# Designing a nanobody against a Pseudomonas Rap1a-domain protein

The target is a Rap1a immunity protein domain-containing protein from Pseudomonas: MKPKILLAFVLVACCWGESAMAKGSQLLQQCQETLLIFDGGTSKHPADAARCLGTINGTVDGLDIANSFYSDQVKKDLPPVICWPDEAVTKDQSVRIIVKYLREHPEKLHMGNSLLITLALVSAFPCGKG

The starting nanobody, numbered sequentially like the target, is: QVQLVESGGALVQPGGSLRLSCAASGFTSDVYGERWYRQAPGKEREWVAGIIPVIDYISYEDSVEGRFTISRDDARNTVYLQMNSLKPEDTAVYYCTKLEKGRDTYKTEEYWGQGTQVTVSS

The predicted pose of the binder on its target:
């Protein structure tokens, strides 16, 4: 018994910890599982599909709460970060917009999830088109 | 179906008091803000008071601070505006609003009641 199983196990655990960062490559993988479900299929990774939807929801909720807080602090309506059109943009459409953005920007997949979601939605629905 | 119903508007003399109520139904989130606005005839709508329940944050427009009090009854899902020391310039239609995420979308909408008339006649 020359390679100790305990030592090899410790080394593997350390490597796993470094890959646990939430970033755009994970978001893309998770949201592709969501699209499988939206397209009428089944996902073998339903937790990943749920993480996609939860991360998007948490990001947009955070932007809306911050806007509400600062609008009340300055005592007037501040413009939103994302200027959604008057016609409904479904969650299905929103996920497709985000996936398209991620697929088109592999150079950004190392960035954080909430930043990339925000960039994708702002790029699709900008405010103050000047 | 989300709905906001204001009540309590009336005709009062200067220096009087009123309590406006805004009953909300069909809303699913309490993390967003609730607000009171007012609009006098021929004027733009103005923000009056706001509350963000999850952090107990309350703010007032300068001209009403110290006279108006916004509050919330979570059990009744109702927002109140207590208006004291009323002045003729407080005459307006008062609207309550609430933010809620739209159905099957990530868009947050600001929902409005139909308004309640407050008249302060000298």
């Amino acid at each position: 018994m020359k390679p100790k199983i305990l030592l090899a196990f410790v080394l593997v655990a350390c490597c796993w910890g470094e890959s646990a960062m939430a970033k755009g490559s994970q978001l893309l993988q998770q949201c592709q599982e969501t699209l499988l479900i939206f397209d009428g299929g089944t996902s073998k990774h339903p937790a990943d599909a749920a993480r996609c939807l939860g991360t998007i929801n948490g990001t947009v909720d955070g932007l809306d709460i911050a806007n509400s807080f600062y609008s009340d602090q300055v005592k007037k309506d501040l413009p939103p970060v994302i200027c959604w059109p008057d016609e409904a943009v479904t969650k299905d459409q929103s996920v497709r917009i985000i996936v398209k953005y991620l697929r088109e920007h592999p150079e950004k997949l190392h960035m954080g999830n909430s930043l990339l979601i925000t960039l994708a939605l702002v790029s699709a629905f900008p405010c103050g088109k000047g | 179906q989300v709905q906001l119903v204001e009540s309590g508007g009336a005709l009062v003399q200067p220096g009087g008091s009123l309590r406006l109520s805004c009953a909300a139904s069909g809303f699913t989130s309490d993390v967003y803000g609730e607000r009171w606005y007012r609009q006098a005839p021929g004027k733009e709508r103005e923000w009056v008071a706001g509350i963000i329940p999850v952090i107990d944050y309350i703010s007032y427009e300068d001209s009403v601070e110290g006279r108006f009090t916004i509050s919330r009854d979570d059990a009744r899902n109702t927002v109140y505006l207590q208006m004291n020391s009323l002045k003729p310039e407080d005459t307006a239609v008062y609207y309550c609003t609430k933010l809620e995420k739209g159905r099957d979308t990530y868009k947050t909408e600001e929902y409005w009641g139909q308004g309640t008339q407050v008249t302060v006649s000298s």

All structures and binding effects here come from computation, not from measurement.

## The CDR3 tip and the CDR2 face

Trial 1 is Tyr106→Lys. Once it is in the sequence, predicted affinity is far lower than for the starting design, which is our reference (the best design so far). The binder's Tyr106, in CDR3, nestles among the target's Ile56, Asn57, Val60, Trp84, Lys91 and Ser94. With lysine, no reliable bound arrangement emerges. A flexible, charged chain probably suits this partly hydrophobic pocket poorly.

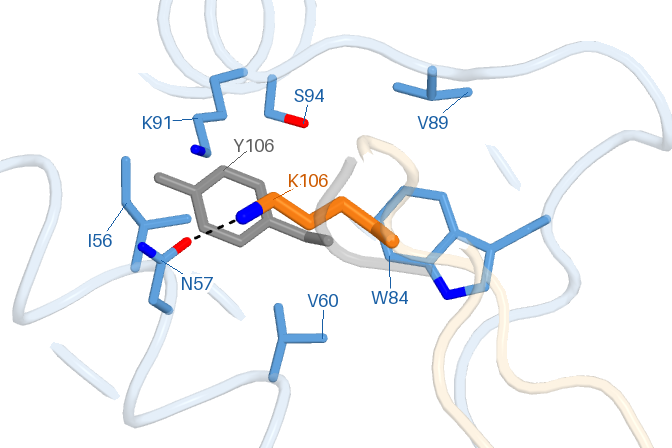
Tyr106→Lys, with the old side chain gray, the new one orange and target residues, including Val60, Trp84 and Lys91, blue. The close-ups each come from a single predicted structure, whose polar contacts are dashed; the text counts only contacts that most of the models share.

Think of trial 2, Gly50→Tyr + Tyr57→Thr, as a predicted downgrade to binding. In CDR2, the new Tyr50 leans on the target's Asp72, which glycine only grazes. Thr57, however, gives up the tyrosine's packing against target Phe69 and Asp72, and the binder's Ser59 loses its hydrogen bond to the Asp72 backbone. Either edit could be responsible.

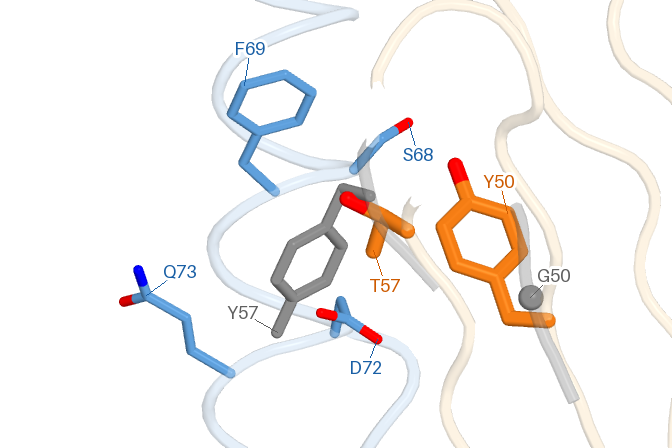
Gly50→Tyr + Tyr57→Thr beside target Ser68, Phe69, Asp72 and Gln73.

In trial 3, Tyr106→Gln is expected to leave the binder holding the target much less tightly. The ring's pocket contacts give way to a complex too uncertain to interpret. Glutamine is neutral, so lysine's charge is unlikely to be the whole story in trial 1. Both edits remove the broad aromatic surface.

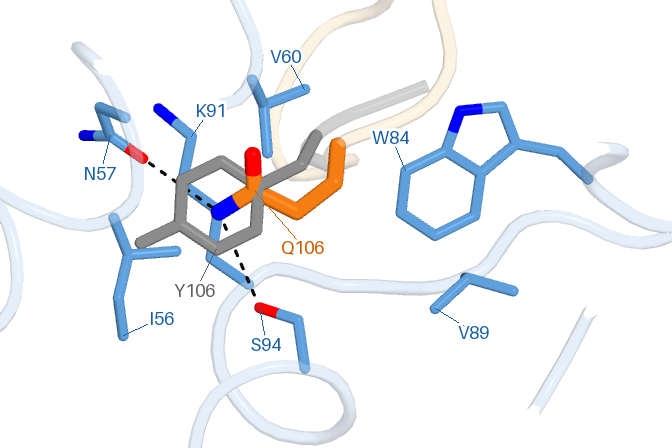
Tyr106→Gln among target Ile56, Asn57, Val60 and Trp84.

For trial 4, modeling suggests that, upon Lys107→Leu, the binder loses much of its affinity. In the reference, this CDR3 lysine lies against the target's Trp84 and hydrogen-bonds to the backbone of target Pro85. The variant cannot be placed with confidence. Leucine is hydrophobic, but perhaps too short and branched to reproduce the fit of lysine's long chain.

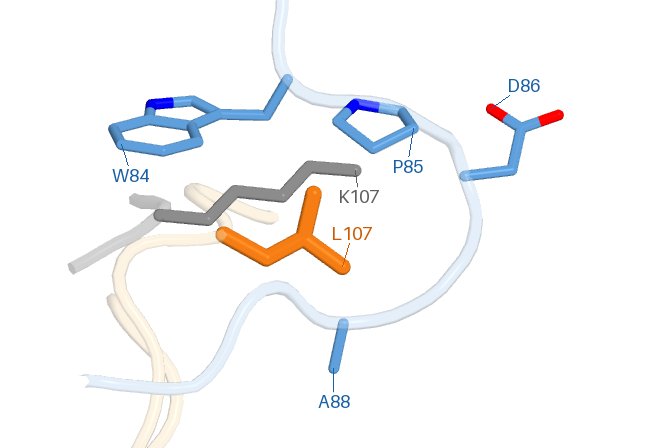
Lys107→Leu near target Trp84, Pro85, Asp86 and Ala88.

## CDR1 and CDR3 across the target's helix and loop

Trial 5 is Tyr32→Leu + Thr105→Val, and its predicted affinity class is compromised. In CDR1, Leu32 still touches the target's Ile65 and gains a backbone hydrogen bond to target Ser68, but it lacks tyrosine's hydrogen bond to target Asp61. In CDR3, Val105 rests on target Ala88 instead of bonding to the Val89 backbone. The binder's Asp104, Lys107 and Thr108 also lose hydrogen bonds. These polar losses may outweigh the new contacts, though this trial cannot separate the edits.

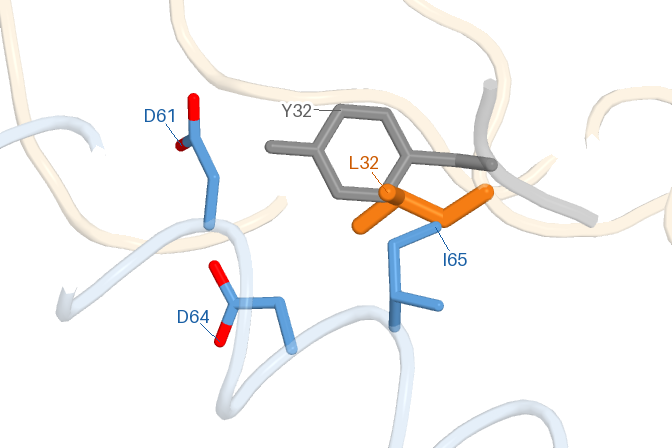
Tyr32→Leu beside target Asp61, Asp64 and Ile65.

Once trial 6 puts Arg35→Pro + Tyr106→Ala in the sequence, computed affinity is far lower. The reference's Arg35, in CDR1, forms salt bridges with the target's Asp72 and Asp77. Proline removes that charge and may strain the backbone, while alanine is too small to fill the Tyr106 pocket. No dependable complex results, and each edit's share is unknown.

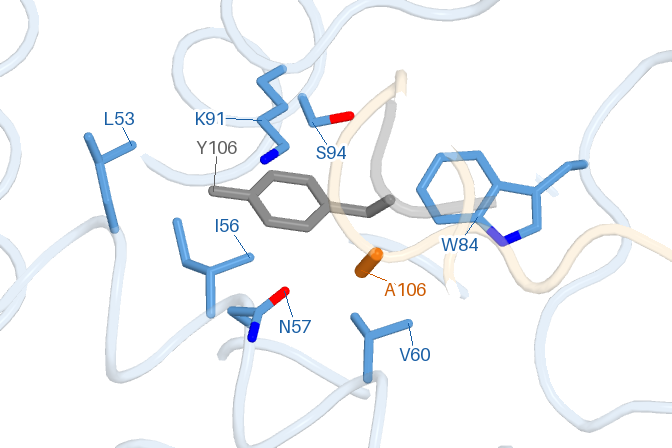
Tyr106→Ala, laid onto the reference's pose, among target Leu53, Ile56, Val60 and Trp84.

Think of trial 7, Tyr106→Asp, as a large downgrade to predicted binding. Again the bound position becomes uncertain. A short carboxylate is costly to bury beside the target's Ile56, Val60 and Trp84. Positive, neutral and negative replacements all fare badly, which suggests that the pocket depends on tyrosine's size and ring.

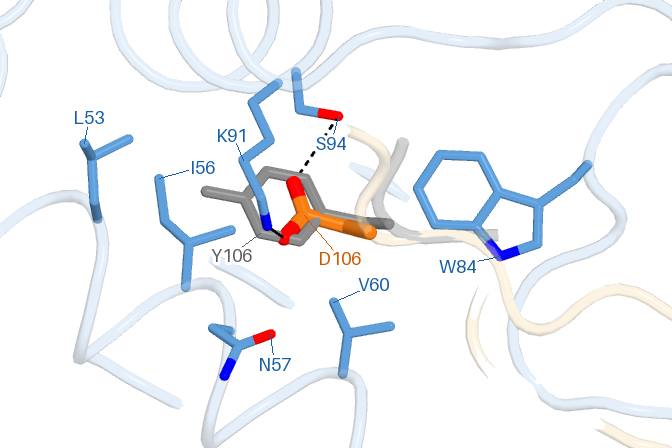
Tyr106→Asp among target Ile56, Val60, Trp84 and Lys91.

## Around the target's Ser68, Phe69 and Asp72

In trial 8, Ser59→Tyr is predicted to leave the binder attached less tightly. The small CDR2 serine hydrogen-bonds to the backbone of the target's Asp72, whereas the tyrosine variant has no trustworthy placement. A bulky ring probably cannot put its hydroxyl in the same spot. The starting design remains the reference.

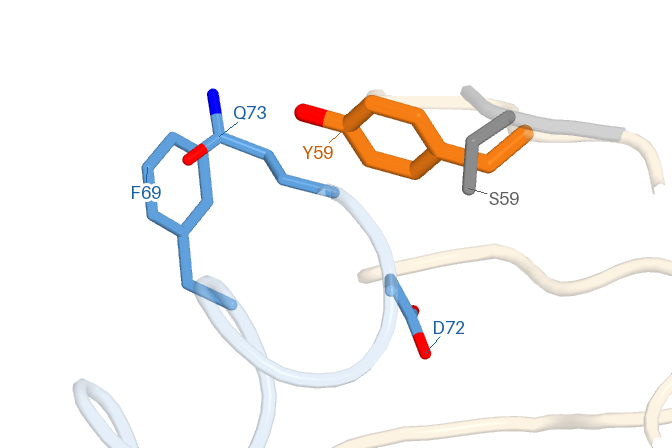
Ser59→Tyr beside target Phe69, Asp72 and Gln73.

For trial 9, modeling suggests that, upon Leu99→Lys, the binder gains affinity. Leu99, in CDR3, only brushes the target's Ser68, while lysine hydrogen-bonds to it. A positive charge may also suit a target surface so rich in aspartates. The edit is carried forward into the new reference.

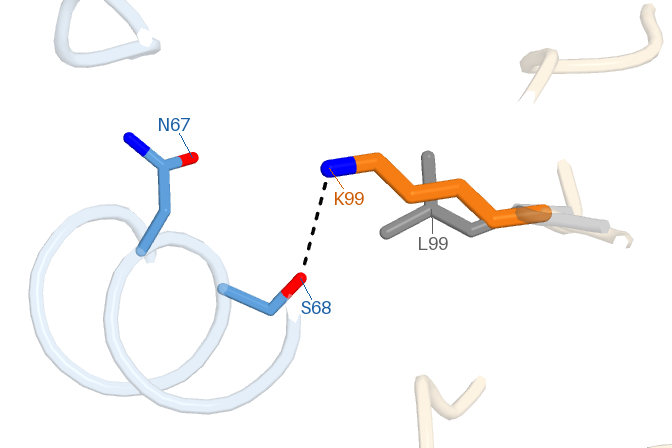
Leu99→Lys near target Asn67 and Ser68.

Trial 10 is Ile52→Val + Ile55→Leu, and its computed affinity class is improved. Both CDR2 isoleucines lean on the target's Phe69. Afterward, Val52 meets target Ser68, and Leu55 spans target Ile65 and Phe69. The binder's Val54 also reaches Ile65, and its Tyr32 gains a backbone hydrogen bond to Ser68.

Some contacts disappear: binder Val31 leaves Ile65, and binder Tyr37 and Lys99 lose their hydrogen bonds. A better spread of hydrophobic packing along the helix plausibly compensates, though neither edit can be credited alone. Both join Lys99 in the reference.

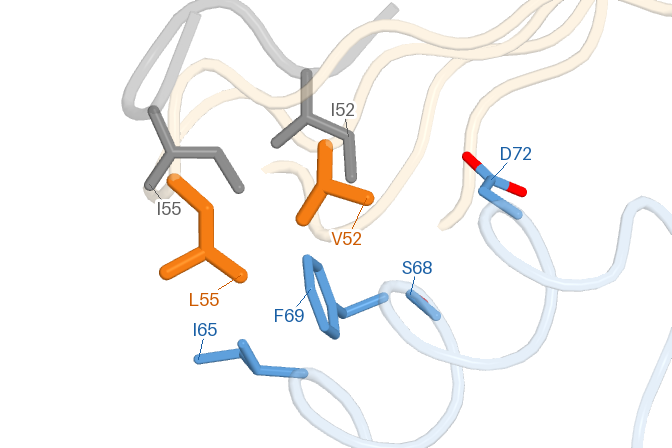
Ile52→Val + Ile55→Leu against target Ile65, Ser68, Phe69 and Asp72.

Once trial 11 adds Val52→Thr + Tyr57→Ala, expected affinity is lower. The binder's Thr52 trades packing on target Ser68 for a hydrogen bond to target Asp72. Ala57 keeps no lasting contact where tyrosine covers target Phe69 and Asp72. As in trial 2, losing this ring is a plausible cause, but a second edit again clouds the comparison.

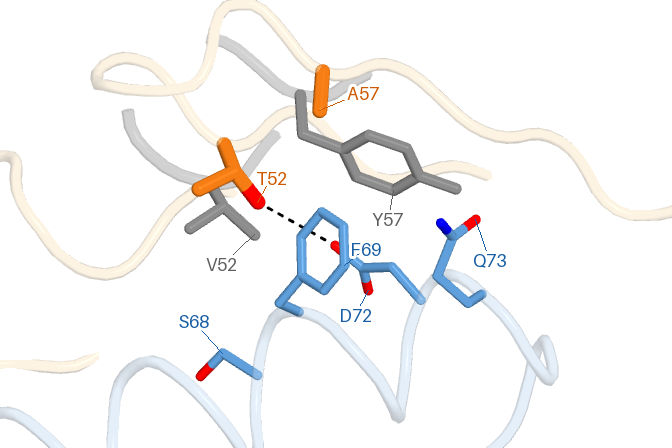
Val52→Thr + Tyr57→Ala beside target Ser68, Phe69, Asp72 and Gln73.

Think of trial 12, Ser59→His + Thr108→His, as a modeled downgrade to binding. The binder's His59 touches target Asp72 and Gln73 but lacks serine's bond to the backbone. In CDR3, His108 contacts target Asp61 and Asp64, hydrogen-bonding to Asp61 where threonine bonds to Asp64. The binder's Tyr32 and Val52 both lose contacts with target Ser68, so the larger side chains may disturb the neighboring fit.

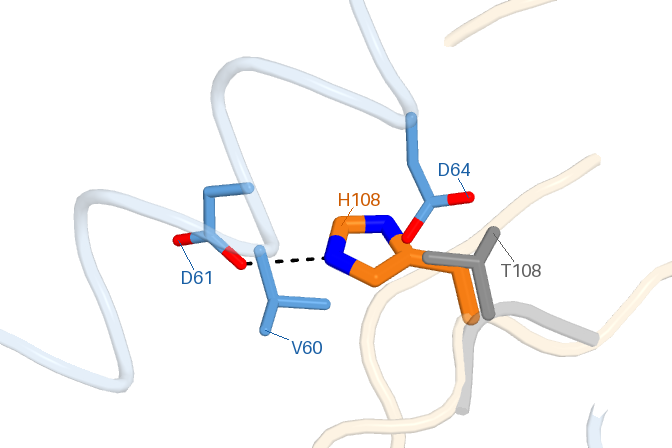
Thr108→His near target Val60, Asp61 and Asp64.

In trial 13, Tyr57→Trp is expected to leave the binder gripping the target less tightly. Tryptophan still meets the target's Phe69 but touches Gln73 in place of Asp72, and the binder's Leu55 comes away from target Ile65. Polar contacts regained by the binder's framework residues Tyr37 and Glu65 do not rescue it. Ring shape seems to matter here, beyond simply being aromatic.

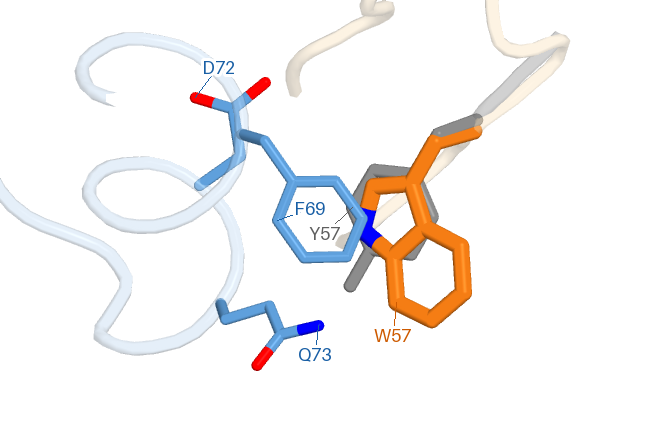
Tyr57→Trp beside target Phe69, Asp72 and Gln73.

## The target's Val89 loop and Asp61 patch

For trial 14, modeling suggests that, upon Thr105→Val, the binder loses affinity. This tests one edit from trial 5 alone, on the current reference. Valine resembles threonine in shape but has no hydroxyl, and contact with target Ala88 replaces the hydrogen bond to the Val89 backbone. The binder's Lys107 swaps its bond to the target's Pro85 backbone for a salt bridge with Asp86, and binder Tyr106 gains a hydrogen bond to target Asn57. The bonds to the loop's backbone appear to be worth more than these gains.

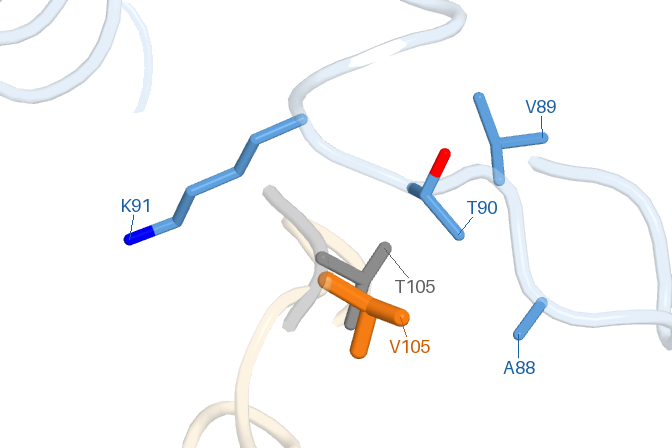
Thr105→Val along target Ala88, Val89, Thr90 and Lys91.

Trial 15 is Lys101→Phe, and its predicted affinity class is severely compromised. This CDR3 lysine forms a salt bridge with the target's Asp61. Phenylalanine instead lies against Asp61 and target Ile65, and the binder's Tyr32 loses its hydrogen bonds to Asp61 and target Ser68. Covering a carboxylate with a nonpolar ring while removing its polar partners is probably costly.

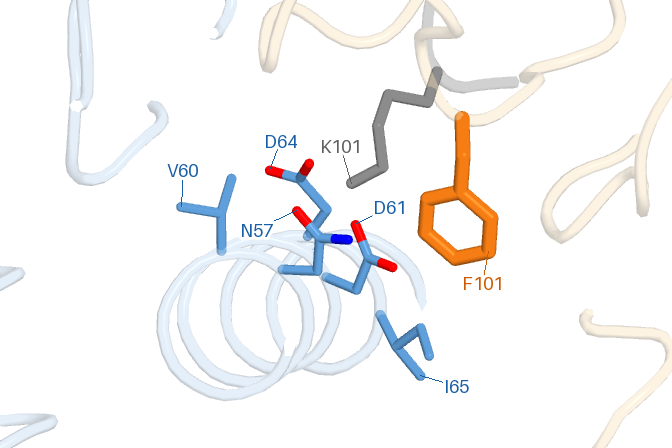
Lys101→Phe near target Asn57, Asp61, Asp64 and Ile65.

Once trial 16 puts Tyr32→Lys in the sequence, predicted affinity is higher. This CDR1 position now forms a salt bridge with the target's Asp61 in place of a hydrogen bond. It keeps its packing on target Asp61 and Ile65 and its backbone bond to Ser68, and adds contact with target Asp64. Unlike the leucine in trial 5, lysine offers both a hydrocarbon stem and a complementary charge, which may explain the gain. The edit is kept.

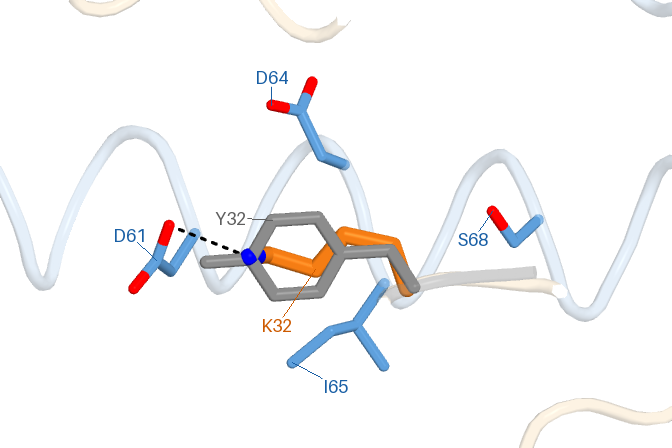
Tyr32→Lys beside target Asp61, Asp64, Ile65 and Ser68.

## The whole interface

The best design carries Tyr32→Lys + Ile52→Val + Ile55→Leu + Leu99→Lys and is predicted to bind far better than the start.

Its sequence is: QVQLVESGGALVQPGGSLRLSCAASGFTSDVKGERWYRQAPGKEREWVAGIVPVLDYISYEDSVEGRFTISRDDARNTVYLQMNSLKPEDTAVYYCTKKEKGRDTYKTEEYWGQGTQVTVSS

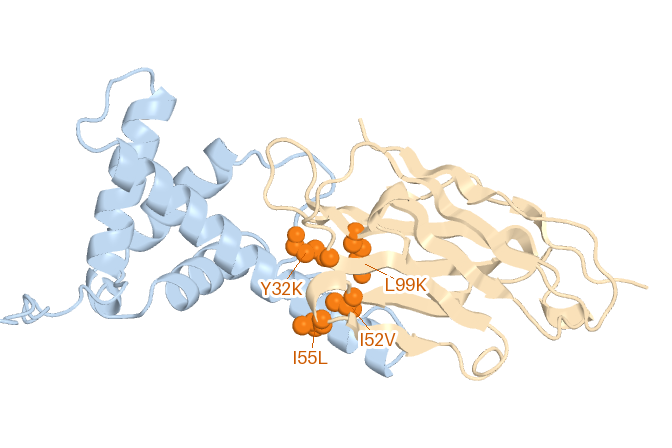
The final complex, with the target pale blue, the binder pale orange and side chains that differ from the start as orange spheres.

The predictions favor keeping the binder's CDR3 anchor: Tyr106 in the pocket around target Val60 and Trp84, flanked by Thr105 and Lys107, which bond to the target's loop backbone.

They also favor positive side chains opposite the target's aspartates. Binder Lys32 and Lys101 pair with Asp61, and binder Arg35 with Asp72 and Asp77. In the final model, binder Lys99 also pairs with Asp77, rather than bonding to Ser68.

Along the target's Ile65, Ser68 and Phe69, the preferred CDR2 combines aliphatic Val52 and Leu55 with the ring of Tyr57. Small hydrogen-bonding residues appear to suit binder positions 59 and 108, although 108 is tested only in a paired edit.

The predictions argue against removing the binder's ring at 106, enlarging 57 or 59, or putting nonpolar residues at 101, 105 or 107. In these trials, extra packing tends not to repay a lost salt bridge or a lost hydrogen bond to the target's backbone.